Designing a Minibinder for a Putative Pre-16S rRNA Nuclease

A tryptophan sits at the heart of the site considered here, on a putative pre-16S rRNA nuclease from Pseudomonadota. A 72-residue minibinder meets it with two helices. Every structure and effect described here is computed by a predictive model rather than measured.

Target sequence: MTQPEPSSTLLGFDFGEKRIGIAVGETLTGIAHPLMGLDSEANDRRFALIEKLVLDWKPQAFVVGRPRHADGGEHPIAKLAEKFGRRLAGRFNLPVTFVDETLSSAEAEAQMREQHARIRAKQDVDALAAAVILQSYLDDPNAHERLAT

Starting binder: SRRKLTEEEKEYLREFIRIIEKEIEEIKDEIRDRMLSGNPLTSEELMSLLQRIRDLEDHKAHVEQVLREDEQ

In silico complex, binder last:
């Protein structure tokens, strides 16, 4: 009779002031994959490109990485990532979850930077970092901070 | 462990595969259009577009694997 909600496509973001990495994932498969990087500082251009991705991929939610210092103290980029998450929620009326960057995330990023020097452009490394963030969410969806609506 | 997918969930994953396939074709079209336009891709731009295709093909393969395993 009434169908359960079938599945949820997600977009994940590795936010930076100059570059944003983007990944796509699906809750039914539990797998995240890199999608692309954006190399633009202009917010209007960033959101126009993100709007196209939302139209094409029809995500049901967003995941945004949030950097933390090793001691858990405030990180300047974290506030900007939170602002970016609020803009996503307001623009698209979709839920947003923040994933704190852990020590293992920092190690993965360092490995990707080393591989970037050999095999990938900066934008592709950004997309890989976003996939790590989104995969962390998919592996344990309830372990992360959902943006209050 | 793994639960069985409903027929609706399987069809949703097949549609997700079609979205991936459409994105791959759009990237291929972009490469072709740039080659024909007199504004050709740099080597770095081409490598990045090709990497995006490889990543999408890998994602598609993972979704296809989930569908195949569910049918066993």

The target's W57 touches the binder's F16, I19, I20 and E23 on helix 1 and L56 on helix 2. To one side, binder L5, E9 and L13 gather around the target's loop residue L28. To the other, helix 2 reaches target R120 and D124. Each variant is made from the best design so far, the incumbent, and compared with it.

The F16K and E23M variant is predicted to bind far tighter than the starting design. On helix 1, F16 lies against target T9, V24, E26 and W57. Lysine keeps the E26 contact and hydrogen bonds to T9 and the backbone of W57, which seems to suit this partly polar patch. Methionine at 23 still touches W57 but removes a negative charge near target D56. Binder H59 also gains a hydrogen bond to target E26 and contact with W57. Either swap could be responsible, and both are carried forward.

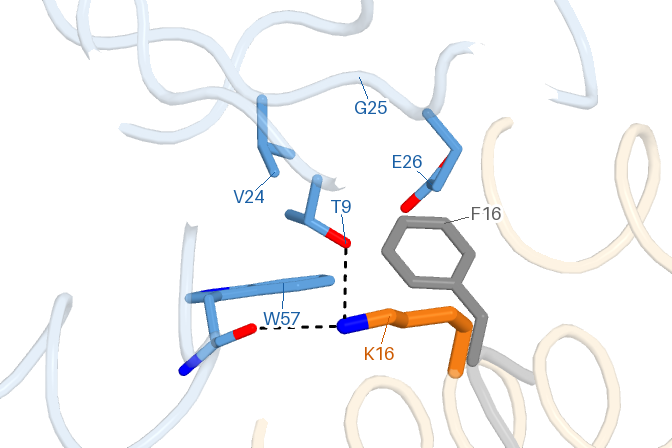
F16K beside target T9, V24, E26 and W57, with the old side chain gray, the new one orange and target residues blue. Each close-up shows one of several predicted models, with close polar atoms joined by dashes; the description keeps to bonds found in a majority of the models.

Our model estimates that Q51D with H59M diminishes binding. Both sit on helix 2. Aspartate at 51 gains a hydrogen bond to the backbone of target A121 but brings a like charge close to D124. Methionine at 59 rests on target V24, H33 and W57, giving up histidine's hydrogen bond to E26. Binder Y12 and K16 form new polar links to that glutamate, apparently without making up the difference.

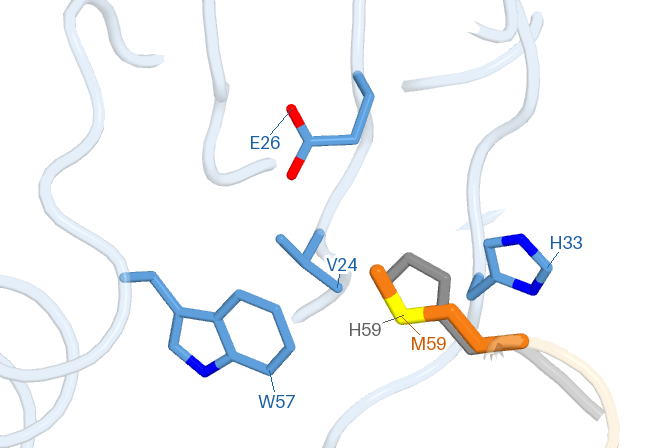
H59M among target V24, E26, H33 and W57.

For E44W with H62K, the predicted call is worse. Position 44 on helix 2 only grazes target A121 with either side chain, so the large ring finds no new surface. Farther along, H62 lies against target T29, I31 and H33, whereas lysine retains only I31. The lost packing is a plausible cause, though the pairing prevents a firm assignment.

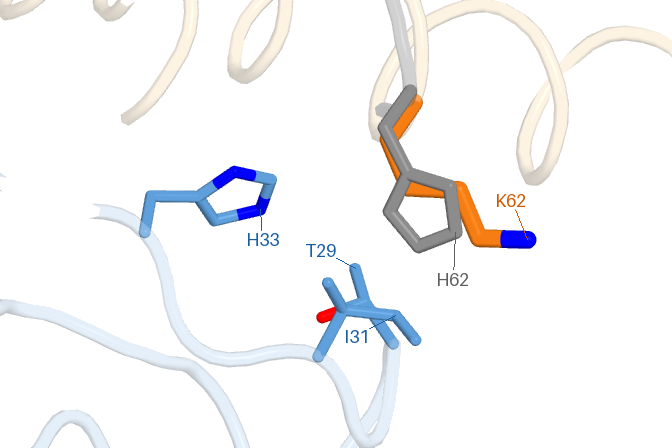
H62K near target T29, I31 and H33.

H62Q against the incumbent is a tie in computed binding. Glutamine keeps target I31 and H33 and lets go of T29, while binder I19 picks up contact with target D56. A neutral polar side chain can apparently stand in for the ring here. A tie does not displace the incumbent, so H62 stays.

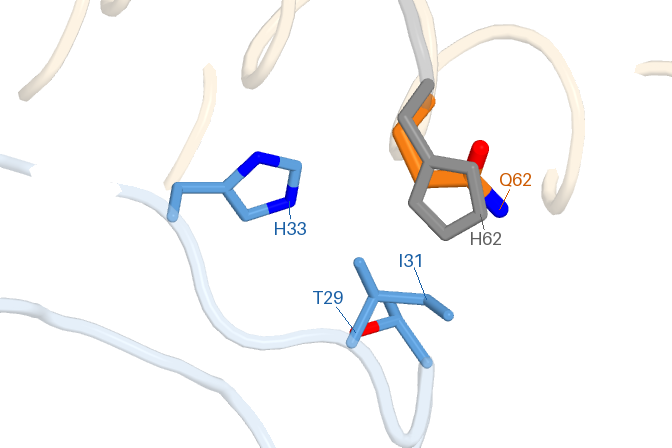
H62Q near target T29, I31 and H33.

The L13M and H62Y variant is expected to bind far more weakly than the incumbent. Beforehand, L13 on helix 1 rests on target L28, and H62 on T29, I31 and H33. The variant cannot be placed reliably on the target, so its contacts are unknown. Tyrosine may be too bulky, or flexible methionine may fit L28 less well.

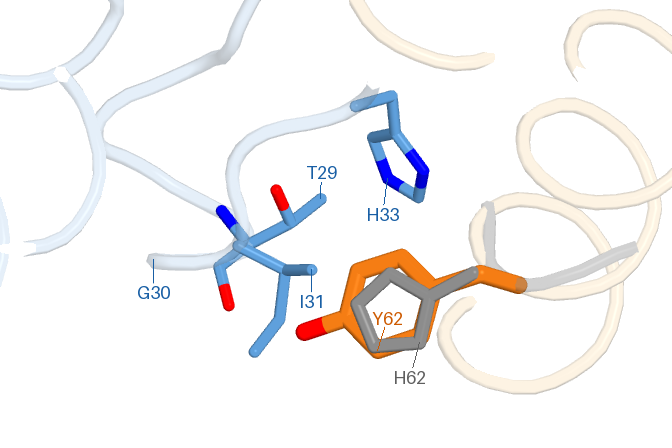
H62Y laid onto the earlier design's pose, near target T29, G30, I31 and H33.

By our model's estimate, E9F with E44D greatly diminishes binding. In the incumbent, E9 on helix 1 leans on target L28, and E44 just brushes A121. Phenylalanine might seem a natural partner for leucine, but no dependable bound arrangement emerges, and the old contacts do not explain the loss.

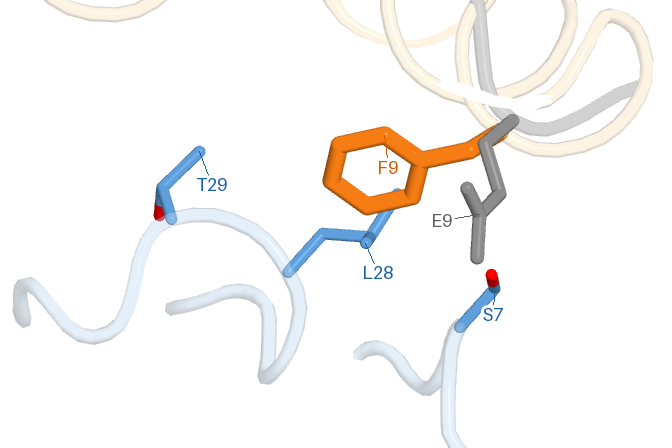
E9F laid onto the earlier design's pose, near target S7, L28 and T29.

The computed verdict on E9Q with M23E is far worse. The swaps remove a charge beside target L28 and restore one where M23 meets W57. The binder's placement becomes uncertain. Renewed repulsion from target D56 is a reasonable guess, but both variants that replace E9 fare badly, so that glutamate may matter too.

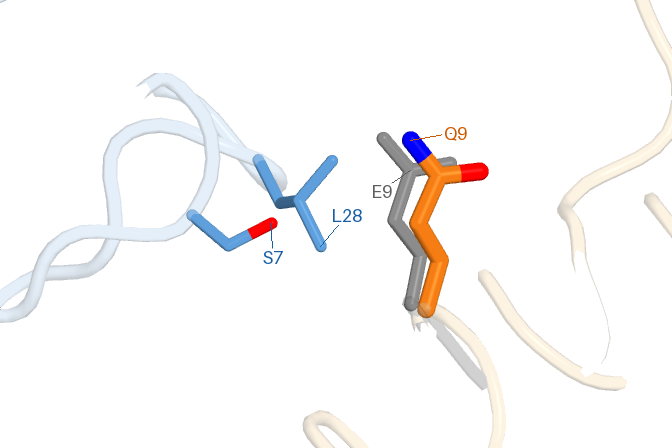
E9Q laid onto the earlier design's pose, near target S7 and L28.

R3Y against the incumbent gives a large predicted advantage to the incumbent. R3, in the binder's opening loop, makes only glancing contact with target L28, and tyrosine makes no lasting contact at all. So small a change at the interface does not account for the result.

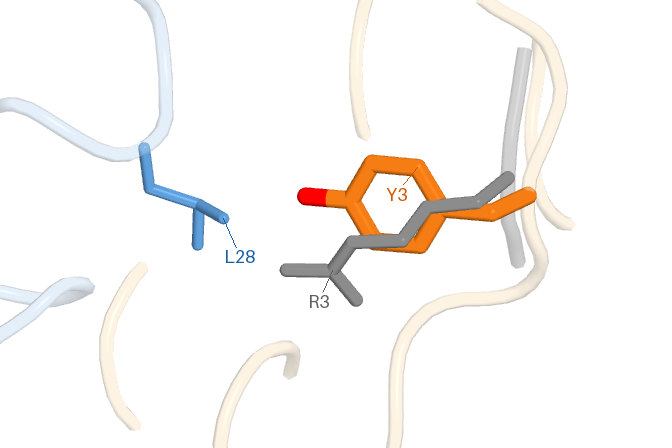
R3Y near target L28.

The L13R and R54V variant is modelled as binding far more weakly than the incumbent. L13 sits against target L28, while R54 on helix 2 has no regular partner on the target. There is no trustworthy complex to inspect afterward. Placing a charge on a leucine-to-leucine contact is a likely cost, although valine, a poor helix former, could contribute.

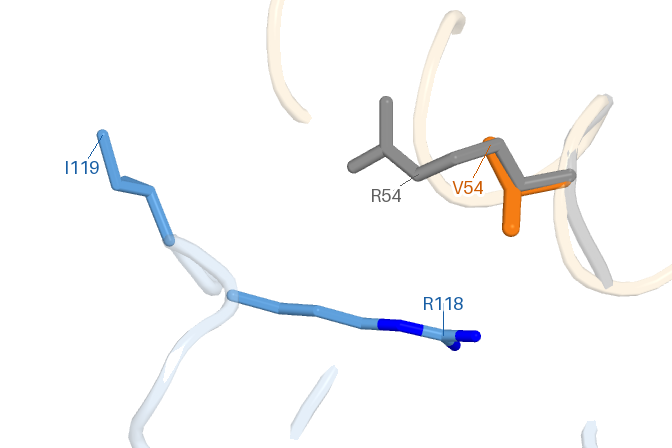
R54V laid onto the earlier design's pose, near target R118 and I119.

Our model estimates that Y12F with D58Q boosts binding. On helix 1, Y12 hydrogen bonds to target T9 and the backbone of S7 and T9. Phenylalanine gives up those bonds and lies against S7 and E26. Position 58 on helix 2 skims target H33 before and after, while binder L5 and E44 settle against target L28 and A121, respectively. Hydrogen bonds must compete with water, so losing them can cost little, but the source of the gain is unclear. Both swaps enter the incumbent.

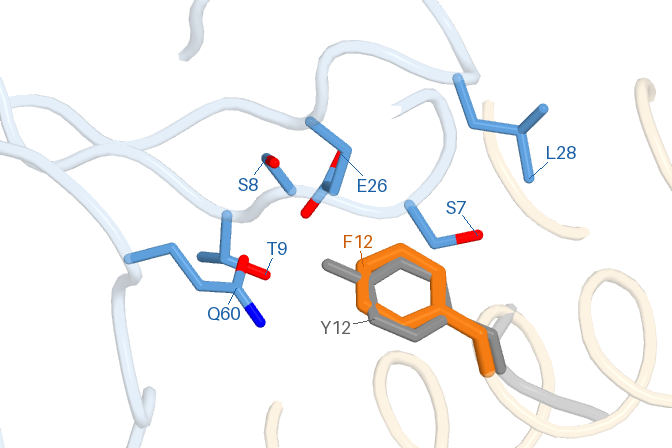
Y12F among target S7, S8, T9, E26, L28 and Q60.

For F12Y with H59A, the predicted call is far worse. The first swap restores a hydroxyl to the ring beside target S7 and E26. The second removes the histidine that hydrogen bonds to target E26 and touches H33 and W57. No reliable placement results. Since earlier incumbents accommodate Y12, suspicion falls mainly on alanine, which is too short to fill histidine's role.

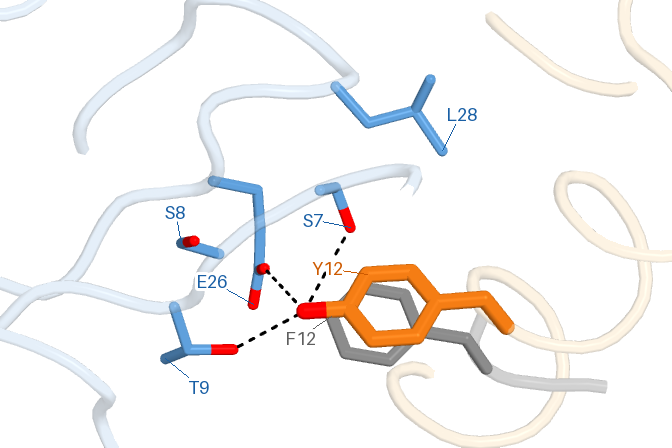
F12Y among target S7, S8, T9, E26 and L28.

M23A with Q58D comes out about level with the incumbent in computed binding. Alanine scarcely reaches target W57, position 58 still only skims H33, and binder E44 loses its packing against target A121. Methionine's bulk thus looks dispensable. If position 23 matters, avoiding a negative charge near target D56 may count for more than covering the tryptophan. Neither swap is kept.

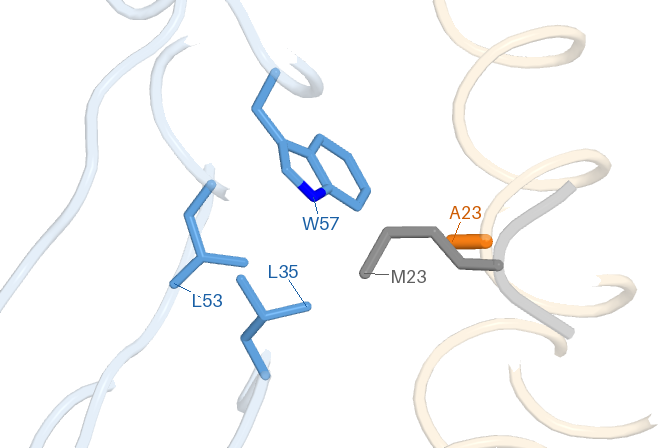
M23A near target L35, L53 and W57.

The M47T and D55E variant is predicted to bind more weakly than the incumbent. On helix 2, threonine loses methionine's faint contacts with target R118, I119 and D124. Glutamate at 55 preserves both the packing on target P34 and the salt bridge to R120. However, binder S48 loses its hydrogen bond to target D124, and E44 slips from A121. Either the longer acid or the branched threonine may shift this stretch of helix.

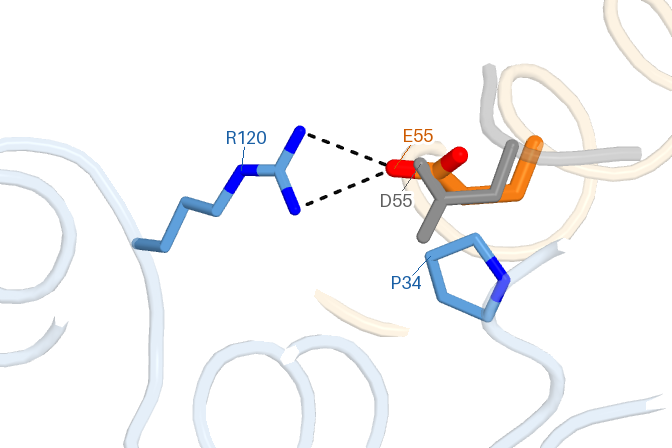
D55E beside target P34 and R120.

Our model estimates that L5W with R54I leaves binding about unchanged. Tryptophan in the opening loop rests on target L28 as leucine does, and position 54 still has no settled partner. Binder F12 gains contact with L28, while E44 loses its hold on target A121. Extra hydrophobic surface at these positions seems to buy nothing, and the incumbent stands.

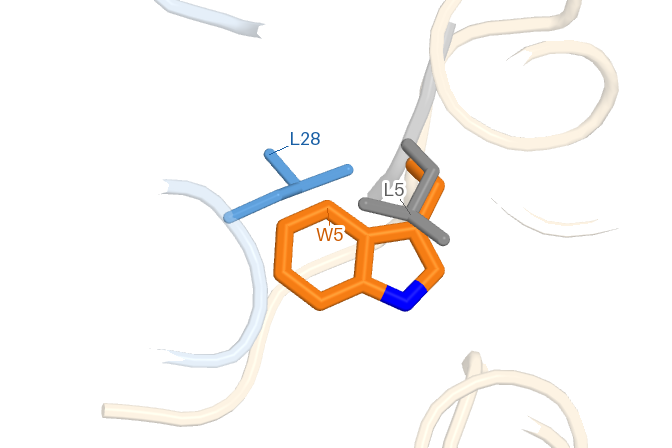
L5W beside target L28.

The computed verdict on I20Y with D55L is far worse. In the incumbent, I20 presses on target W57, and D55 lies on P34 while pairing with R120. The variant's position is too uncertain to read contacts from. Tyrosine may crowd the tryptophan, and leucine cannot form the salt bridge, so either could be at fault.

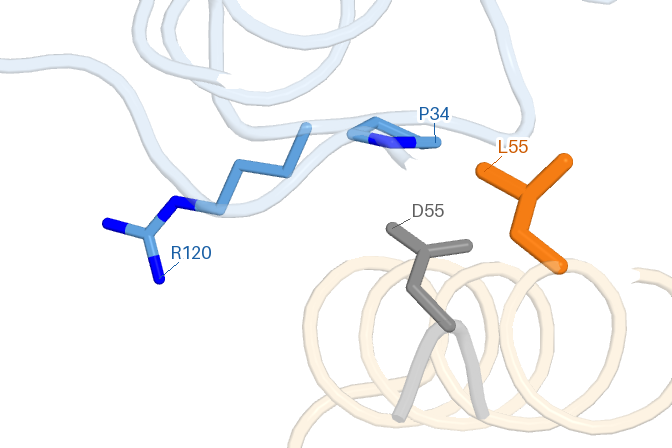
D55L beside target P34 and R120.

R52Q against the incumbent leaves the incumbent far ahead in predicted binding. On helix 2, R52 lies against target M36, whereas the shorter glutamine merely brushes L35 and M36. Binder E44 and H62 also lose their contacts with target A121 and T29. This lone swap shows that the model favors arginine here, perhaps for its reach and packing, since no salt bridge to the target appears.

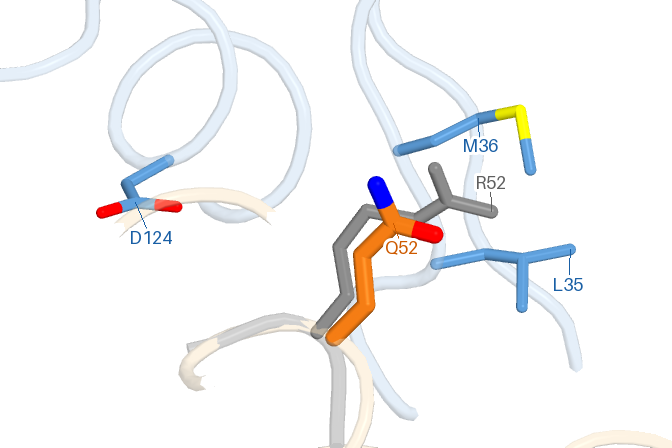
R52Q near target L35, M36 and D124.

The S43D variant is expected to bind tighter than the incumbent. Neither serine nor aspartate holds a contact with the target, so the interface offers no direct explanation. Position 43 lies near the start of helix 2, where a negative charge can stabilize a helix, and longer-range attraction to the target's arginines is also possible. S43D is carried forward.

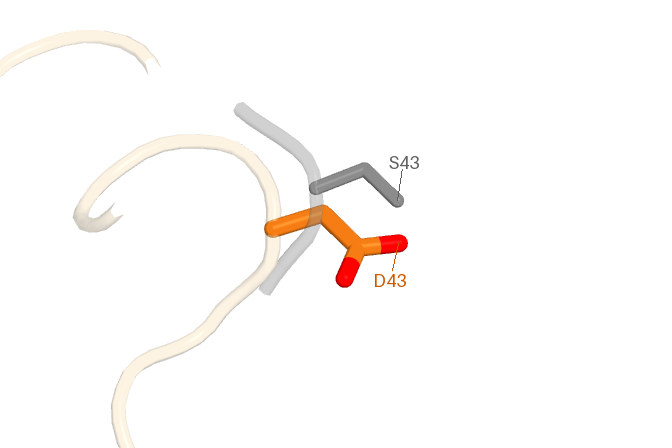
S43D, with no target residue close enough to be drawn.

By our model's estimate, E26D with H59M sharply diminishes binding. The binder's E26 on helix 1 forms a salt bridge with target K52, which the shorter aspartate fails to keep. The bridge from binder K22 to target D56 disappears as well. Methionine at 59 again touches target V24, H33 and W57 without the hydrogen bond to the target's E26. Losing polar links on both helices may explain the size of the drop.

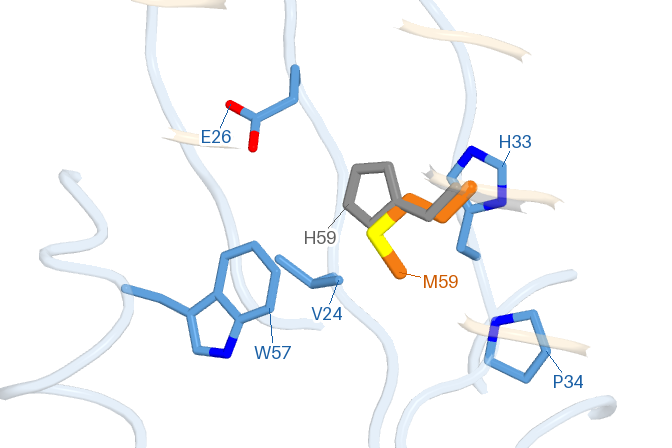
H59M among target V24, E26, H33, P34 and W57.

For L5M with F12Y, the predicted call is no real difference. Methionine loses leucine's faint touch on target L28. Tyrosine keeps target S7 and S8 and trades contact with E26 for hydrogen bonds to T9 and Q60. Either ring therefore seems acceptable at 12, which strengthens the case against H59A in the earlier pairing. The incumbent is retained.

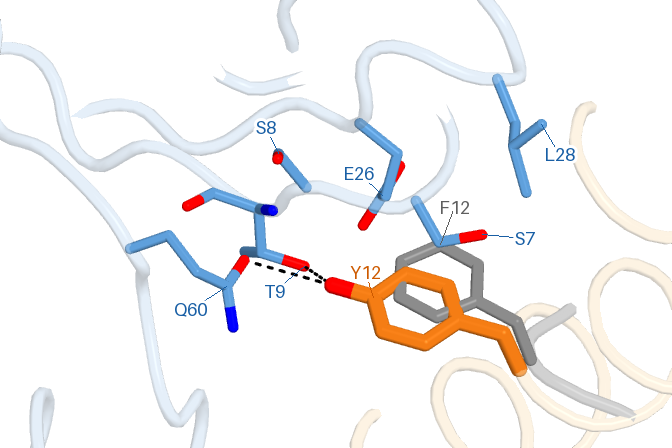
F12Y among target S7, S8, T9, E26, L28 and Q60.

The best design carries Y12F, F16K, E23M, S43D and D58Q. It is predicted to bind far better than the starting design, and its interface is modelled with confidence.

Final binder: SRRKLTEEEKEFLREKIRIIEKMIEEIKDEIRDRMLSGNPLTDEELMSLLQRIRDLEQHKAHVEQVLREDEQ

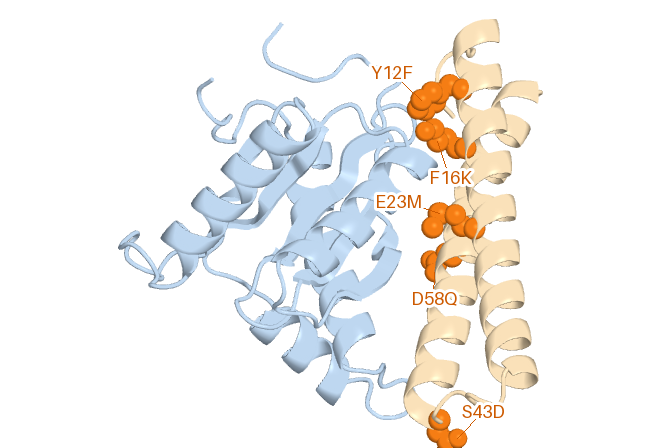
The whole final complex, with the target pale blue, the binder pale orange and the side chains that differ from the start as orange spheres.

The predictions favor a binder that surrounds target W57 with aliphatic side chains, here I19, I20, M23 and L56, and meets the surrounding surface with polar ones. Position 23 appears to accept a small or long residue if it is uncharged. K16 supplies hydrogen bonds to target T9 and the W57 backbone, and H59 supplies one to target E26. Binder K22, E26 and D55 pair with target D56, K52 and R120, respectively, while S48 bonds to D124. The favored designs also keep E9 and L13 against target L28, an aromatic ring at 12, and histidine or glutamine at 62.

Single swaps give the clearest guidance: the predictions prefer arginine to glutamine at 52, arginine to tyrosine at 3, and aspartate to serine at 43, even though the last two positions have little or no contact with the target. Less certainly, because the evidence comes from paired swaps, they argue against placing acids beside target D56 or D124 at positions 23 and 51, introducing tyrosine at 20 or 62, altering the salt-bridging acids at 26 and 55, or giving up the hydrogen-bonding histidine at 59.